Client: The target is the FAD assembly factor SdhE from Phyllobacteriaceae.

Target sequence: MQDNRATPMDDTNRRKQLIYRANHRGIKEMDIILGGFAERHVMGLDAESLDRFEAIMAEADRDLLSWFTGELPLPGHIDGPLFEAILADTLAARG

Starting minibinder: PPLSPEERERRARRRLERVKRAMLEYIDRSVAEAARGVPDEAERRRRLAEARRVAAPFRRELEGIDNPDTAPLLFKLGPGLFRRRLEAARQ

Here is the predicted structure of the unmutated complex.
């Protein structure tokens, strides 16, 4: 019998890895936006939101920036409410 | 010689205030233009009211921004965020 559920430690390690990855992008803006959001929120996201955040994390930094600036429309596979929340959180963040 | 930490902080705060002011001006222009090209007067009124409703909370968010390190991102990304909120409200 195989248990395919993530254990609590596996879930915690996933979230820590996402925080690490978010802080180690290739562009300073993405470190600030994604890294900052991850540090403030990733440990508290529900499972569905965490999956959506990971999908955003999988995109190339240049594409993410073009969507954040509004230069290009957000593609349909990216959750719009989460994407906007990440940007708004970054702009409102305290140091 | 390099700026002192205190002078760097003062300059960063002045830059943040300039960017916030520029964003408020952008919002004012966007609201004023919200009904541009719409011939029906009732629809023009509806679009202006929608833009004002989106603008009011966005202005409050801007006023609350207090981290100077986000000023370059606010300048670069703020207009797009506002446009998306206007577009979402228009459905």
């Amino acid at each position: 019998m195989q248990d395919n559920r993530a254990t609590p430690m596996d879930d915690t390690n996933r979230r820590k890895q996402l925080i690490y990855r978010a802080n180690h992008r290739g562009i300073k803006e993405m470190d600030i936006i994604l890294g900052g959001f991850a540090e403030r929120h990733v440990m508290g996201l529900d499972a569905e939101s965490l999956d959506r955040f990971e999908a955003i994390m999988a995109e190339a930094d240049r594409d993410l920036l073009s969507w954040f600036t509004g230069e290009l429309p957000l593609p349909g596979h990216i959750d719009g409410p989460l994407f906007e929340a990440i940007l708004a959180d970054t702009l409102a963040a305290r140091g | 010689p390099p700026l002192s930490p205190e002078e760097r902080e003062r300059r960063a705060r002045r830059r943040l205030e300039r960017v916030k002011r520029a964003m408020l001006e952008y919002i004012d222009r966007s609201v004023a233009e919200a009904a541009r090209g719409v011939p029906d007067e009732a629809e023009r009124r509806r679009r202006l009211a929608e833009a004002r409703r989106v603008a009011a909370p966005f202005r409050r968010e801007l006023e609350g921004i207090d981290n100077p390190d986000t000023a370059p991102l606010l300048f670069k990304l703020g207009p797009g965020l506002f446009r998306r909120r206007l577009e979402a409200a228009r459905q």

Consultant: Every structure and binding change here comes from computational prediction, and none is measured.

Client: What does R84Q do to the binder?

Consultant: It is predicted to impair binding. R84, in the binder's third helix, hydrogen-bonds to the backbone of target W67 and F68. Glutamine is shorter and uncharged, so it probably cannot replace those bonds, and the complex has no reliable predicted structure. The starting design remains the current lead.

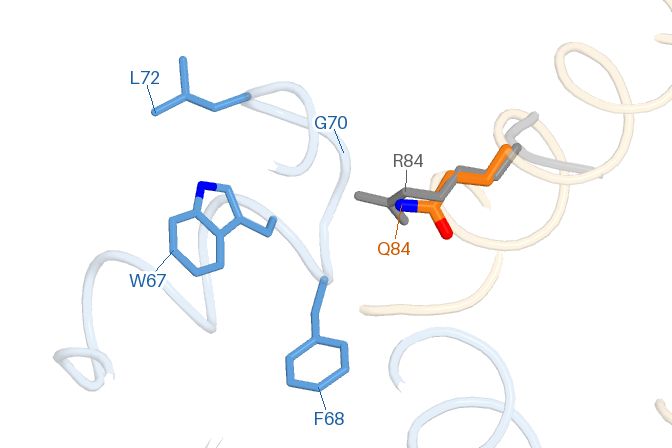
R84Q overlaid on the earlier pose near target W67 and F68, with the old side chain gray, the new one orange and target residues blue. Each close-up shows one of several predicted models, with close polar atoms joined by dashes; the description keeps to bonds found in a majority of the models.

Client: And I65V+L81M+R84M?

Consultant: Predicted affinity decreases. In the lead, loop residue I65 grazes target L91, while L81 in helix 3 rests against target E84 and L87. The new arrangement is uncertain. Methionine cannot donate R84's hydrogen bonds, a plausible cause, though the other substitutions may contribute.

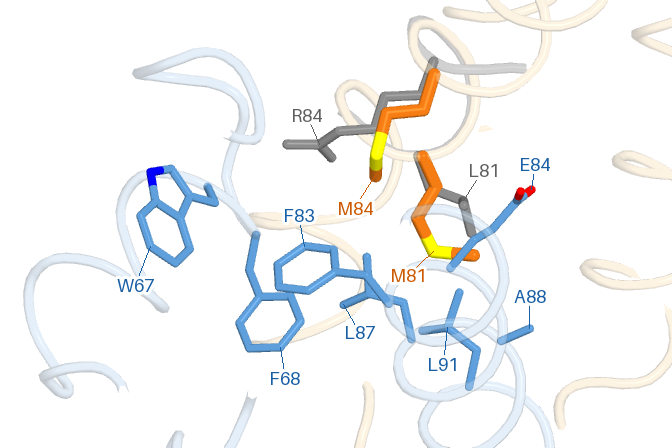
L81M and R84M near target W67, F68, E84 and L87.

Client: How does L77V fare?

Consultant: It is predicted to bind better and becomes the current lead. L77, in helix 3, lies against target I33, F68, T69 and L87. Valine trades I33 for L91 and keeps the rest. Binder L73 also moves from target I32 to L91, so the smaller side chain may let the helix settle differently on this greasy patch.

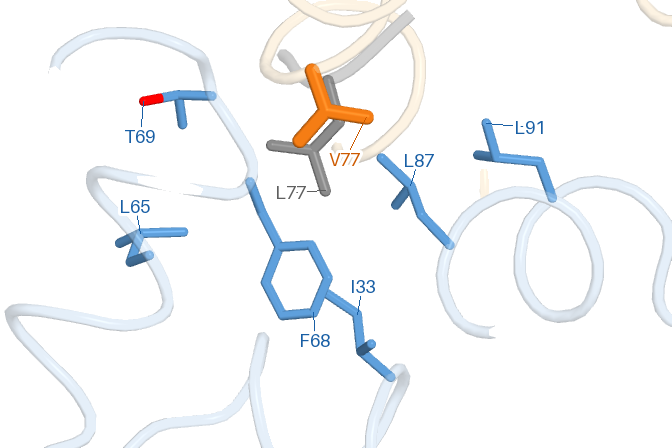
L77V among target I33, F68, T69, L87 and L91.

Client: What about E61R+R83V?

Consultant: This is expected to hurt badly, with no dependable binding pose. E61 in helix 2 only brushes target A88, and R83 in helix 3 skims target T69 and G70. One substitution reverses a charge and the other removes a long polar side chain, but such light contacts do not explain the size of the loss.

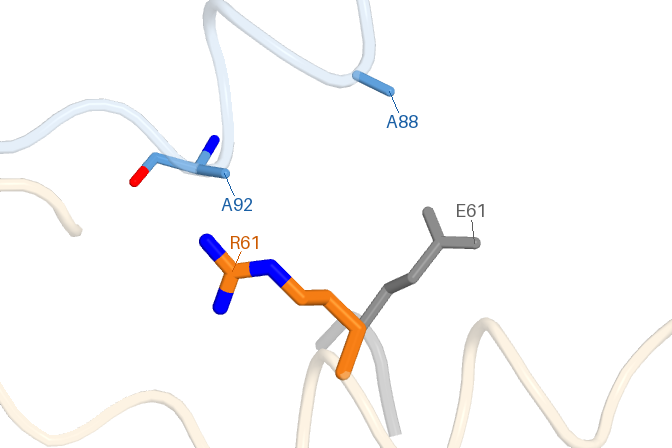
E61R overlaid on the earlier pose near target A88 and A92.

Client: What happens with I65M+N67L+V77F?

Consultant: Predicted affinity decreases sharply. In the lead, I65 meets target L91, loop residue N67 lies along target R94 and G95, and V77 sits on the hydrophobic patch. The variant cannot be placed reliably. Losing a polar loop residue could matter, but no substitution can be blamed individually.

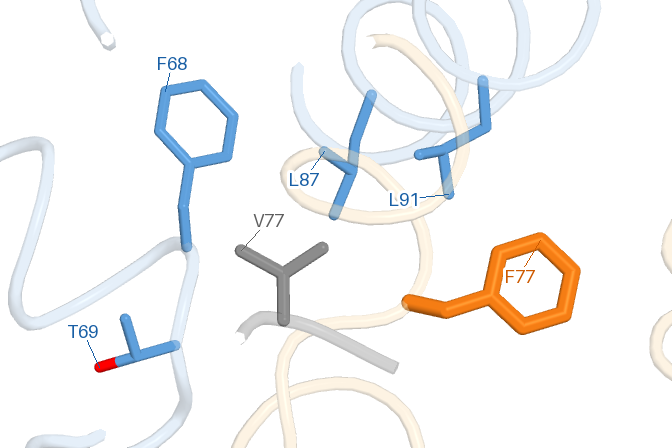
V77F overlaid on the earlier pose among target F68, T69, L87 and L91.

Client: How about I65F+G80Q?

Consultant: The pair is computed to be unfavorable. F65 keeps the contact with target L91, and Q80 in helix 3 presses against target F68, T69 and G70, where glycine hardly reached. However, binder R84 loses its hydrogen bond to target W67, and binder D66 its salt bridge to target R94. The added bulk may displace polar interactions worth more than the new packing.

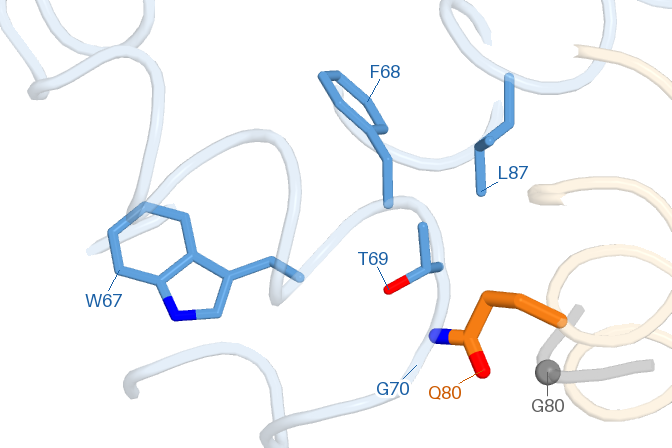
G80Q beside target W67, F68, T69 and G70.

Client: What comes of N67L+G80R+A89L?

Consultant: The design is predicted to bind much worse, and its placement is unresolved. Leucine removes the amide beside target R94 and G95, while arginine might crowd target T69 and G70. Binder A89, in helix 3, has no steady target contact. The effects cannot be separated.

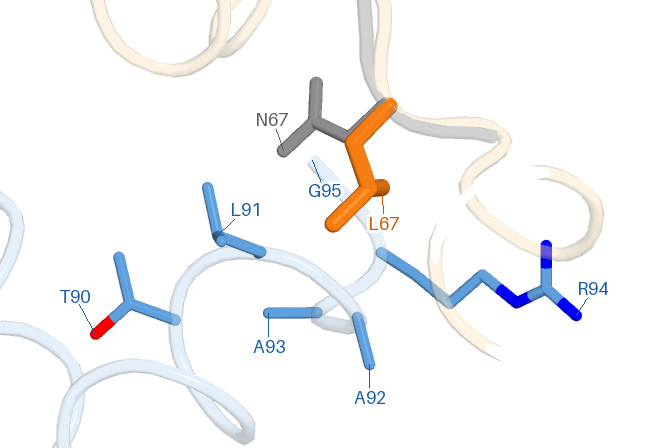
N67L overlaid on the earlier pose near target A93, R94 and G95.

Client: And I65P+L74K+L81A?

Consultant: That is computed to be strongly unfavorable, leaving no credible complex. Binder I65 and helix 3 residue L74 both cover target L91, and L81 meets target E84 and L87. Proline constrains the loop, lysine brings charge to a nonpolar contact, and alanine shortens the reach. Together they probably strip away much of the hydrophobic interface.

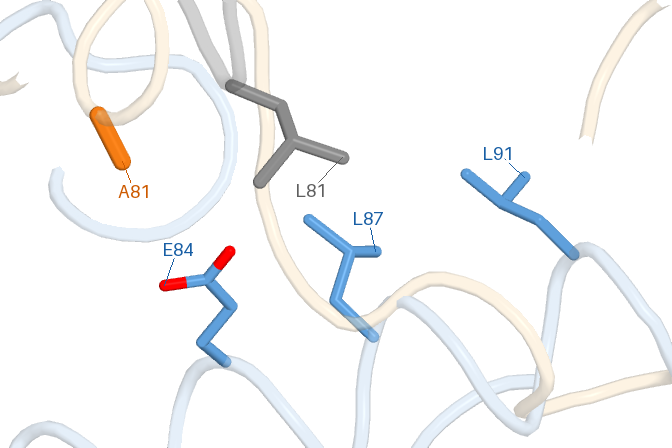
L81A overlaid on the earlier pose near target E84, L87 and L91.

Client: What does E61D+L74G do?

Consultant: It is predicted to impair binding severely, and the pose is uncertain. Aspartate keeps the charge at a marginal contact with target A88. Glycine removes the side chain covering target L91 and tends to destabilize helices, so L74G is the likelier cause.

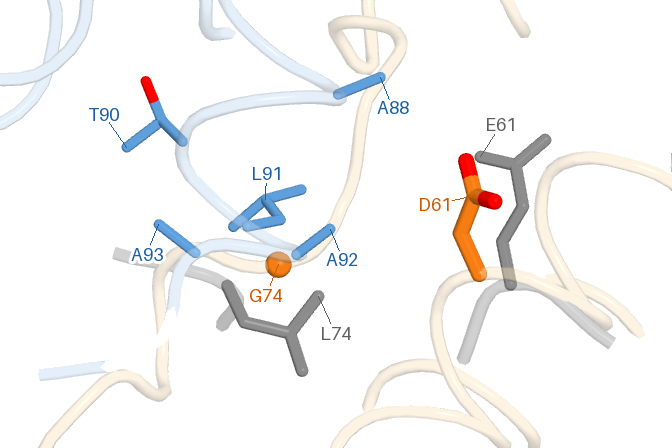
L74G and E61D overlaid on the earlier pose near target A88 and L91.

Client: How does E17N+R44L+T70V compare?

Consultant: Predicted affinity increases, making this the current lead. Binder positions 17 and 44, in helices 1 and 2, make no steady target contact before or after. T70 in helix 3 only grazes target T90 and L91, whereas valine nestles against L91. Replacing a hydroxyl with a methyl suits that leucine, although the distant substitutions may share the credit.

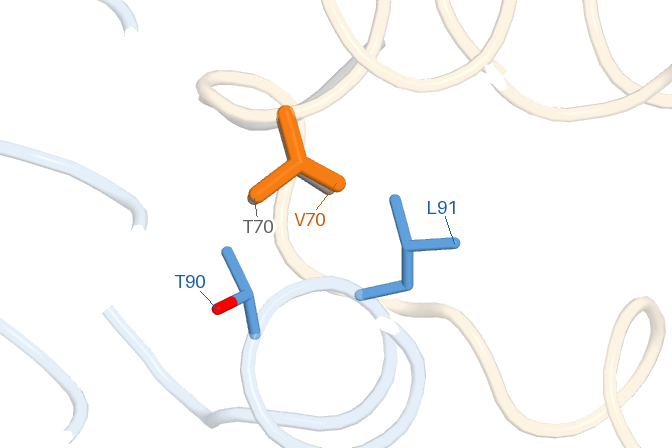
T70V beside target T90 and L91.

Client: What about R46A+R47K?

Consultant: Predicted binding is essentially unchanged, so the lead stays. Both positions are in helix 2, and neither the old nor the new side chains engage the target.

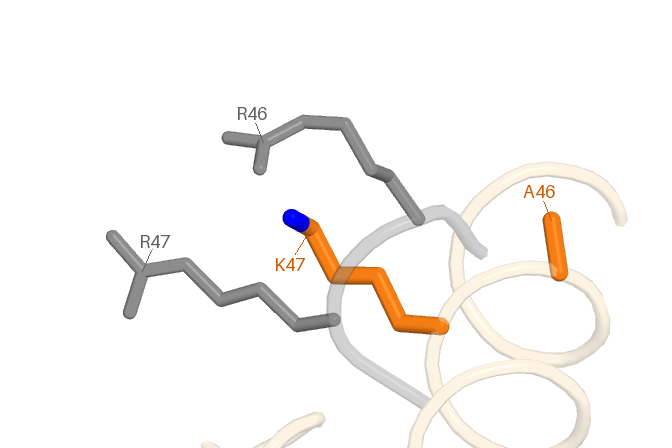
R46A and R47K, with the old binder overlaid on the new pose and no target residue close enough to draw.

Client: And G78Q?

Consultant: It is expected to hurt greatly. G78 in helix 3 has no steady target contact, yet the variant loses any reliable pose. The contacts do not explain this; perhaps there is no room for a side chain.

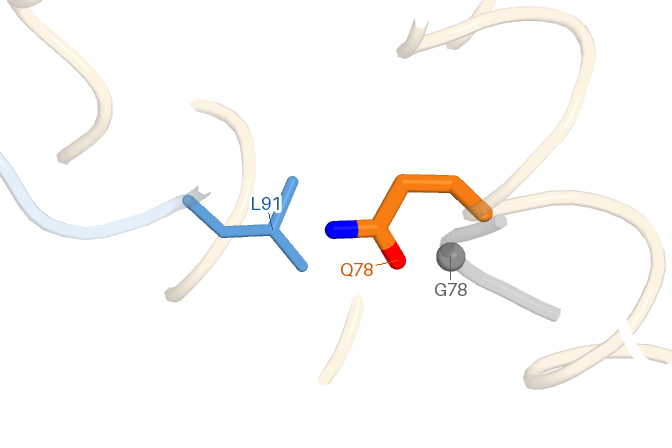
G78Q near target L91.

Client: What is the result of L73P?

Consultant: Predicted affinity decreases steeply, with no trustworthy complex. L73 lies against target I33 and L91. Proline gives up leucine's hydrophobic reach and lacks a backbone NH, so it may also distort helix 3.

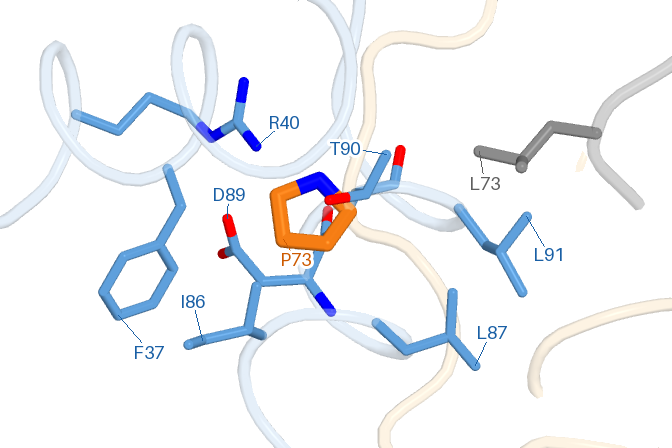
L73P overlaid on the earlier pose near target L87, T90 and L91.

Client: How does V77F+L81Y do?

Consultant: The pair is predicted to improve binding and becomes the current lead. F77 keeps target F68, T69 and L87, gives up L91, and reaches E29, I33 and L65. Y81 extends from target L87 to E84, A88 and L91. The rings appear to cover the patch more fully, and binder N67 gains a hydrogen bond to the backbone of target A93. V77F also appears in an unfavorable design above, so its companions evidently matter.

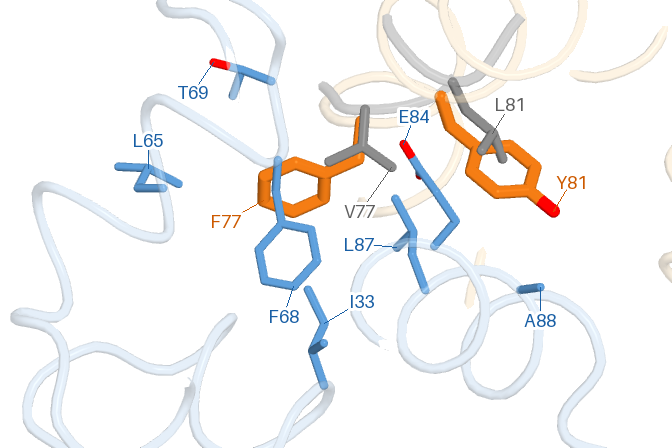
V77F and L81Y among target I33, L65, F68, E84 and L87.

Client: What about V70S+F77L?

Consultant: This is predicted to bind far worse, and the pose is in doubt. Serine puts a hydroxyl where V70 now lightly touches target T90 and L91, and leucine replaces the ring spanning target I33 to L87. Lost nonpolar surface at either site could be responsible.

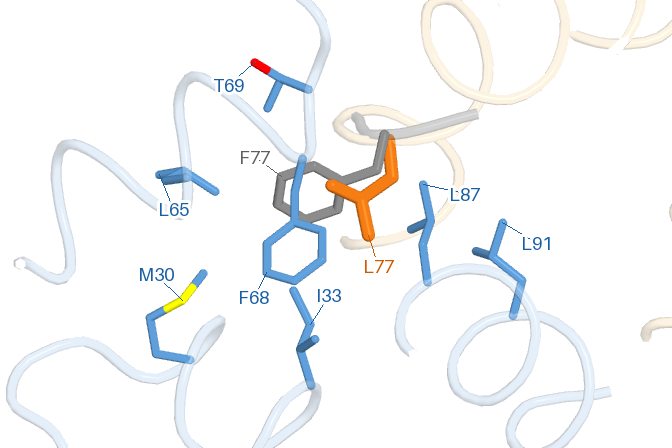
F77L among target I33, L65, F68 and L87.

Client: And F77A+R85Q?

Consultant: The combination is computed to be highly unfavorable. Of the ring's partners, A77 retains only target L87. R85 in helix 3 lies against target E84, while neutral glutamine scarcely reaches it. An emptied hydrophobic site and weaker charge attraction could both contribute.

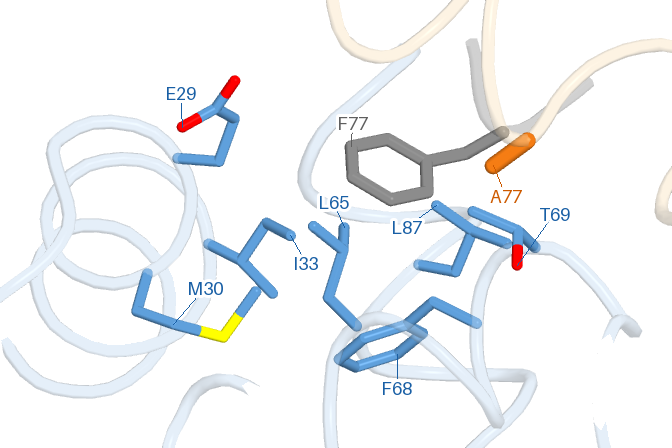
F77A among target I33, L65, F68 and L87.

Client: What does F77I do?

Consultant: It is predicted to impair binding substantially. Isoleucine keeps target F68 and T69 but loses E29, I33, L65 and L87, and binder R84 loses its hydrogen bond to F68. This lone substitution suggests that, with Y81 present, position 77 needs the ring's reach as well as hydrophobicity.

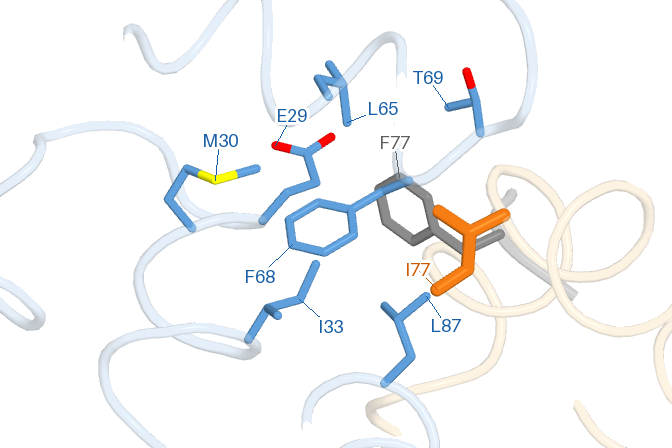
F77I among target E29, I33, L65, F68 and L87.

Client: How does R90M fare?

Consultant: It is expected to help and becomes the current lead. Neither arginine nor methionine at this spot near the end of helix 3 makes steady target contact, so the contacts offer no explanation.

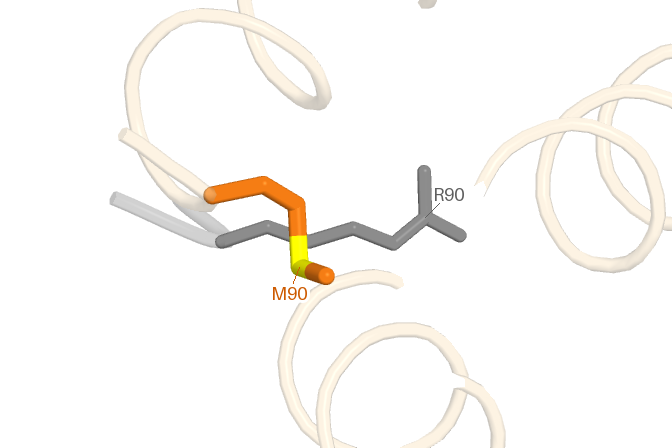
R90M, with no target residue close enough to draw.

Client: What happens with F77V+E87R+A89L?

Consultant: Predicted affinity decreases greatly. V77 keeps target F68, T69 and L87 but loses E29, I33 and L65, and binder R83 loses a hydrogen bond to the backbone of target G70. Binder positions 87 and 89 in helix 3 stay clear of the target, so the missing ring is the likeliest cause. Valine's earlier benefit comes relative to leucine, and without Y81.

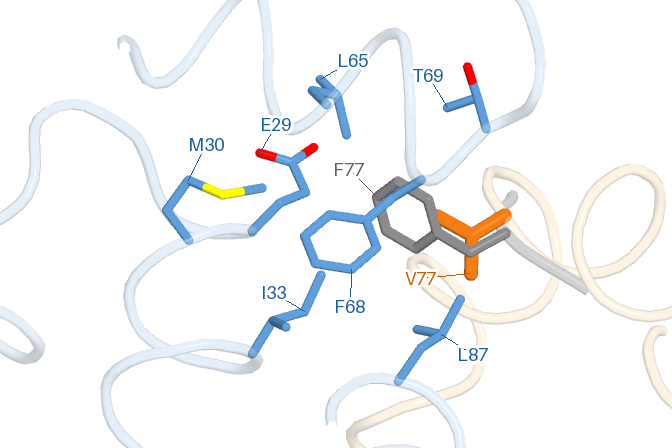
F77V among target E29, I33, L65, F68 and L87.

Client: Which design is best overall?

Consultant: The current lead, which is E17N+R44L+T70V+L77F+L81Y+R90M relative to the start. It is predicted to bind far better, with a confidently modelled interface.

Final sequence: PPLSPEERERRARRRLNRVKRAMLEYIDRSVAEAARGVPDEAELRRRLAEARRVAAPFRRELEGIDNPDVAPLLFKFGPGYFRRRLEAAMQ

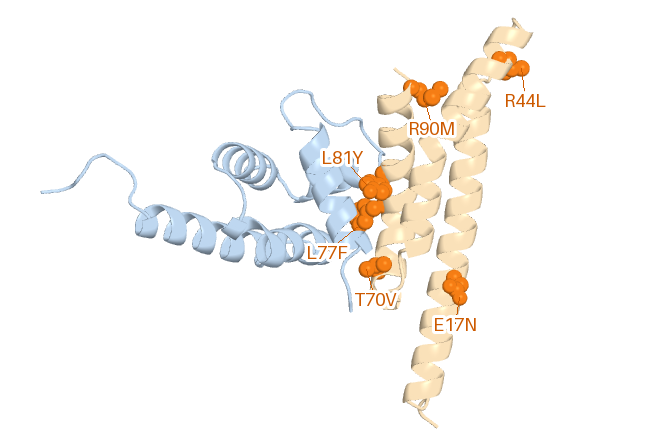
The final complex, with the target pale blue, the binder pale orange and side chains that differ from the start as orange spheres.

Client: What does this target want from a binder?

Consultant: The predictions favor a helix that lays hydrophobic side chains across target I33, L65, F68, L87 and L91. Binder F77 and Y81 form the center as an aromatic pair, with L73 alongside, while I65, V70 and L74 gather around target L91.

Polar groups line the edges. Binder position 84 favors arginine, which hydrogen-bonds to the backbone of target W67 and F68 and forms a salt bridge with target E84. Binder K76 pairs with target E29, and R85 sits against E84. Binder N67 and R83 bond to the backbone of target A93 and G70, respectively.

The predictions argue against shrinking F77 once Y81 is present, replacing R84, putting proline at 73 or enlarging G78. With less certainty, because those substitutions come in combinations, they also disfavor charge or glycine at 74, leucine at 67 and bulk at 80.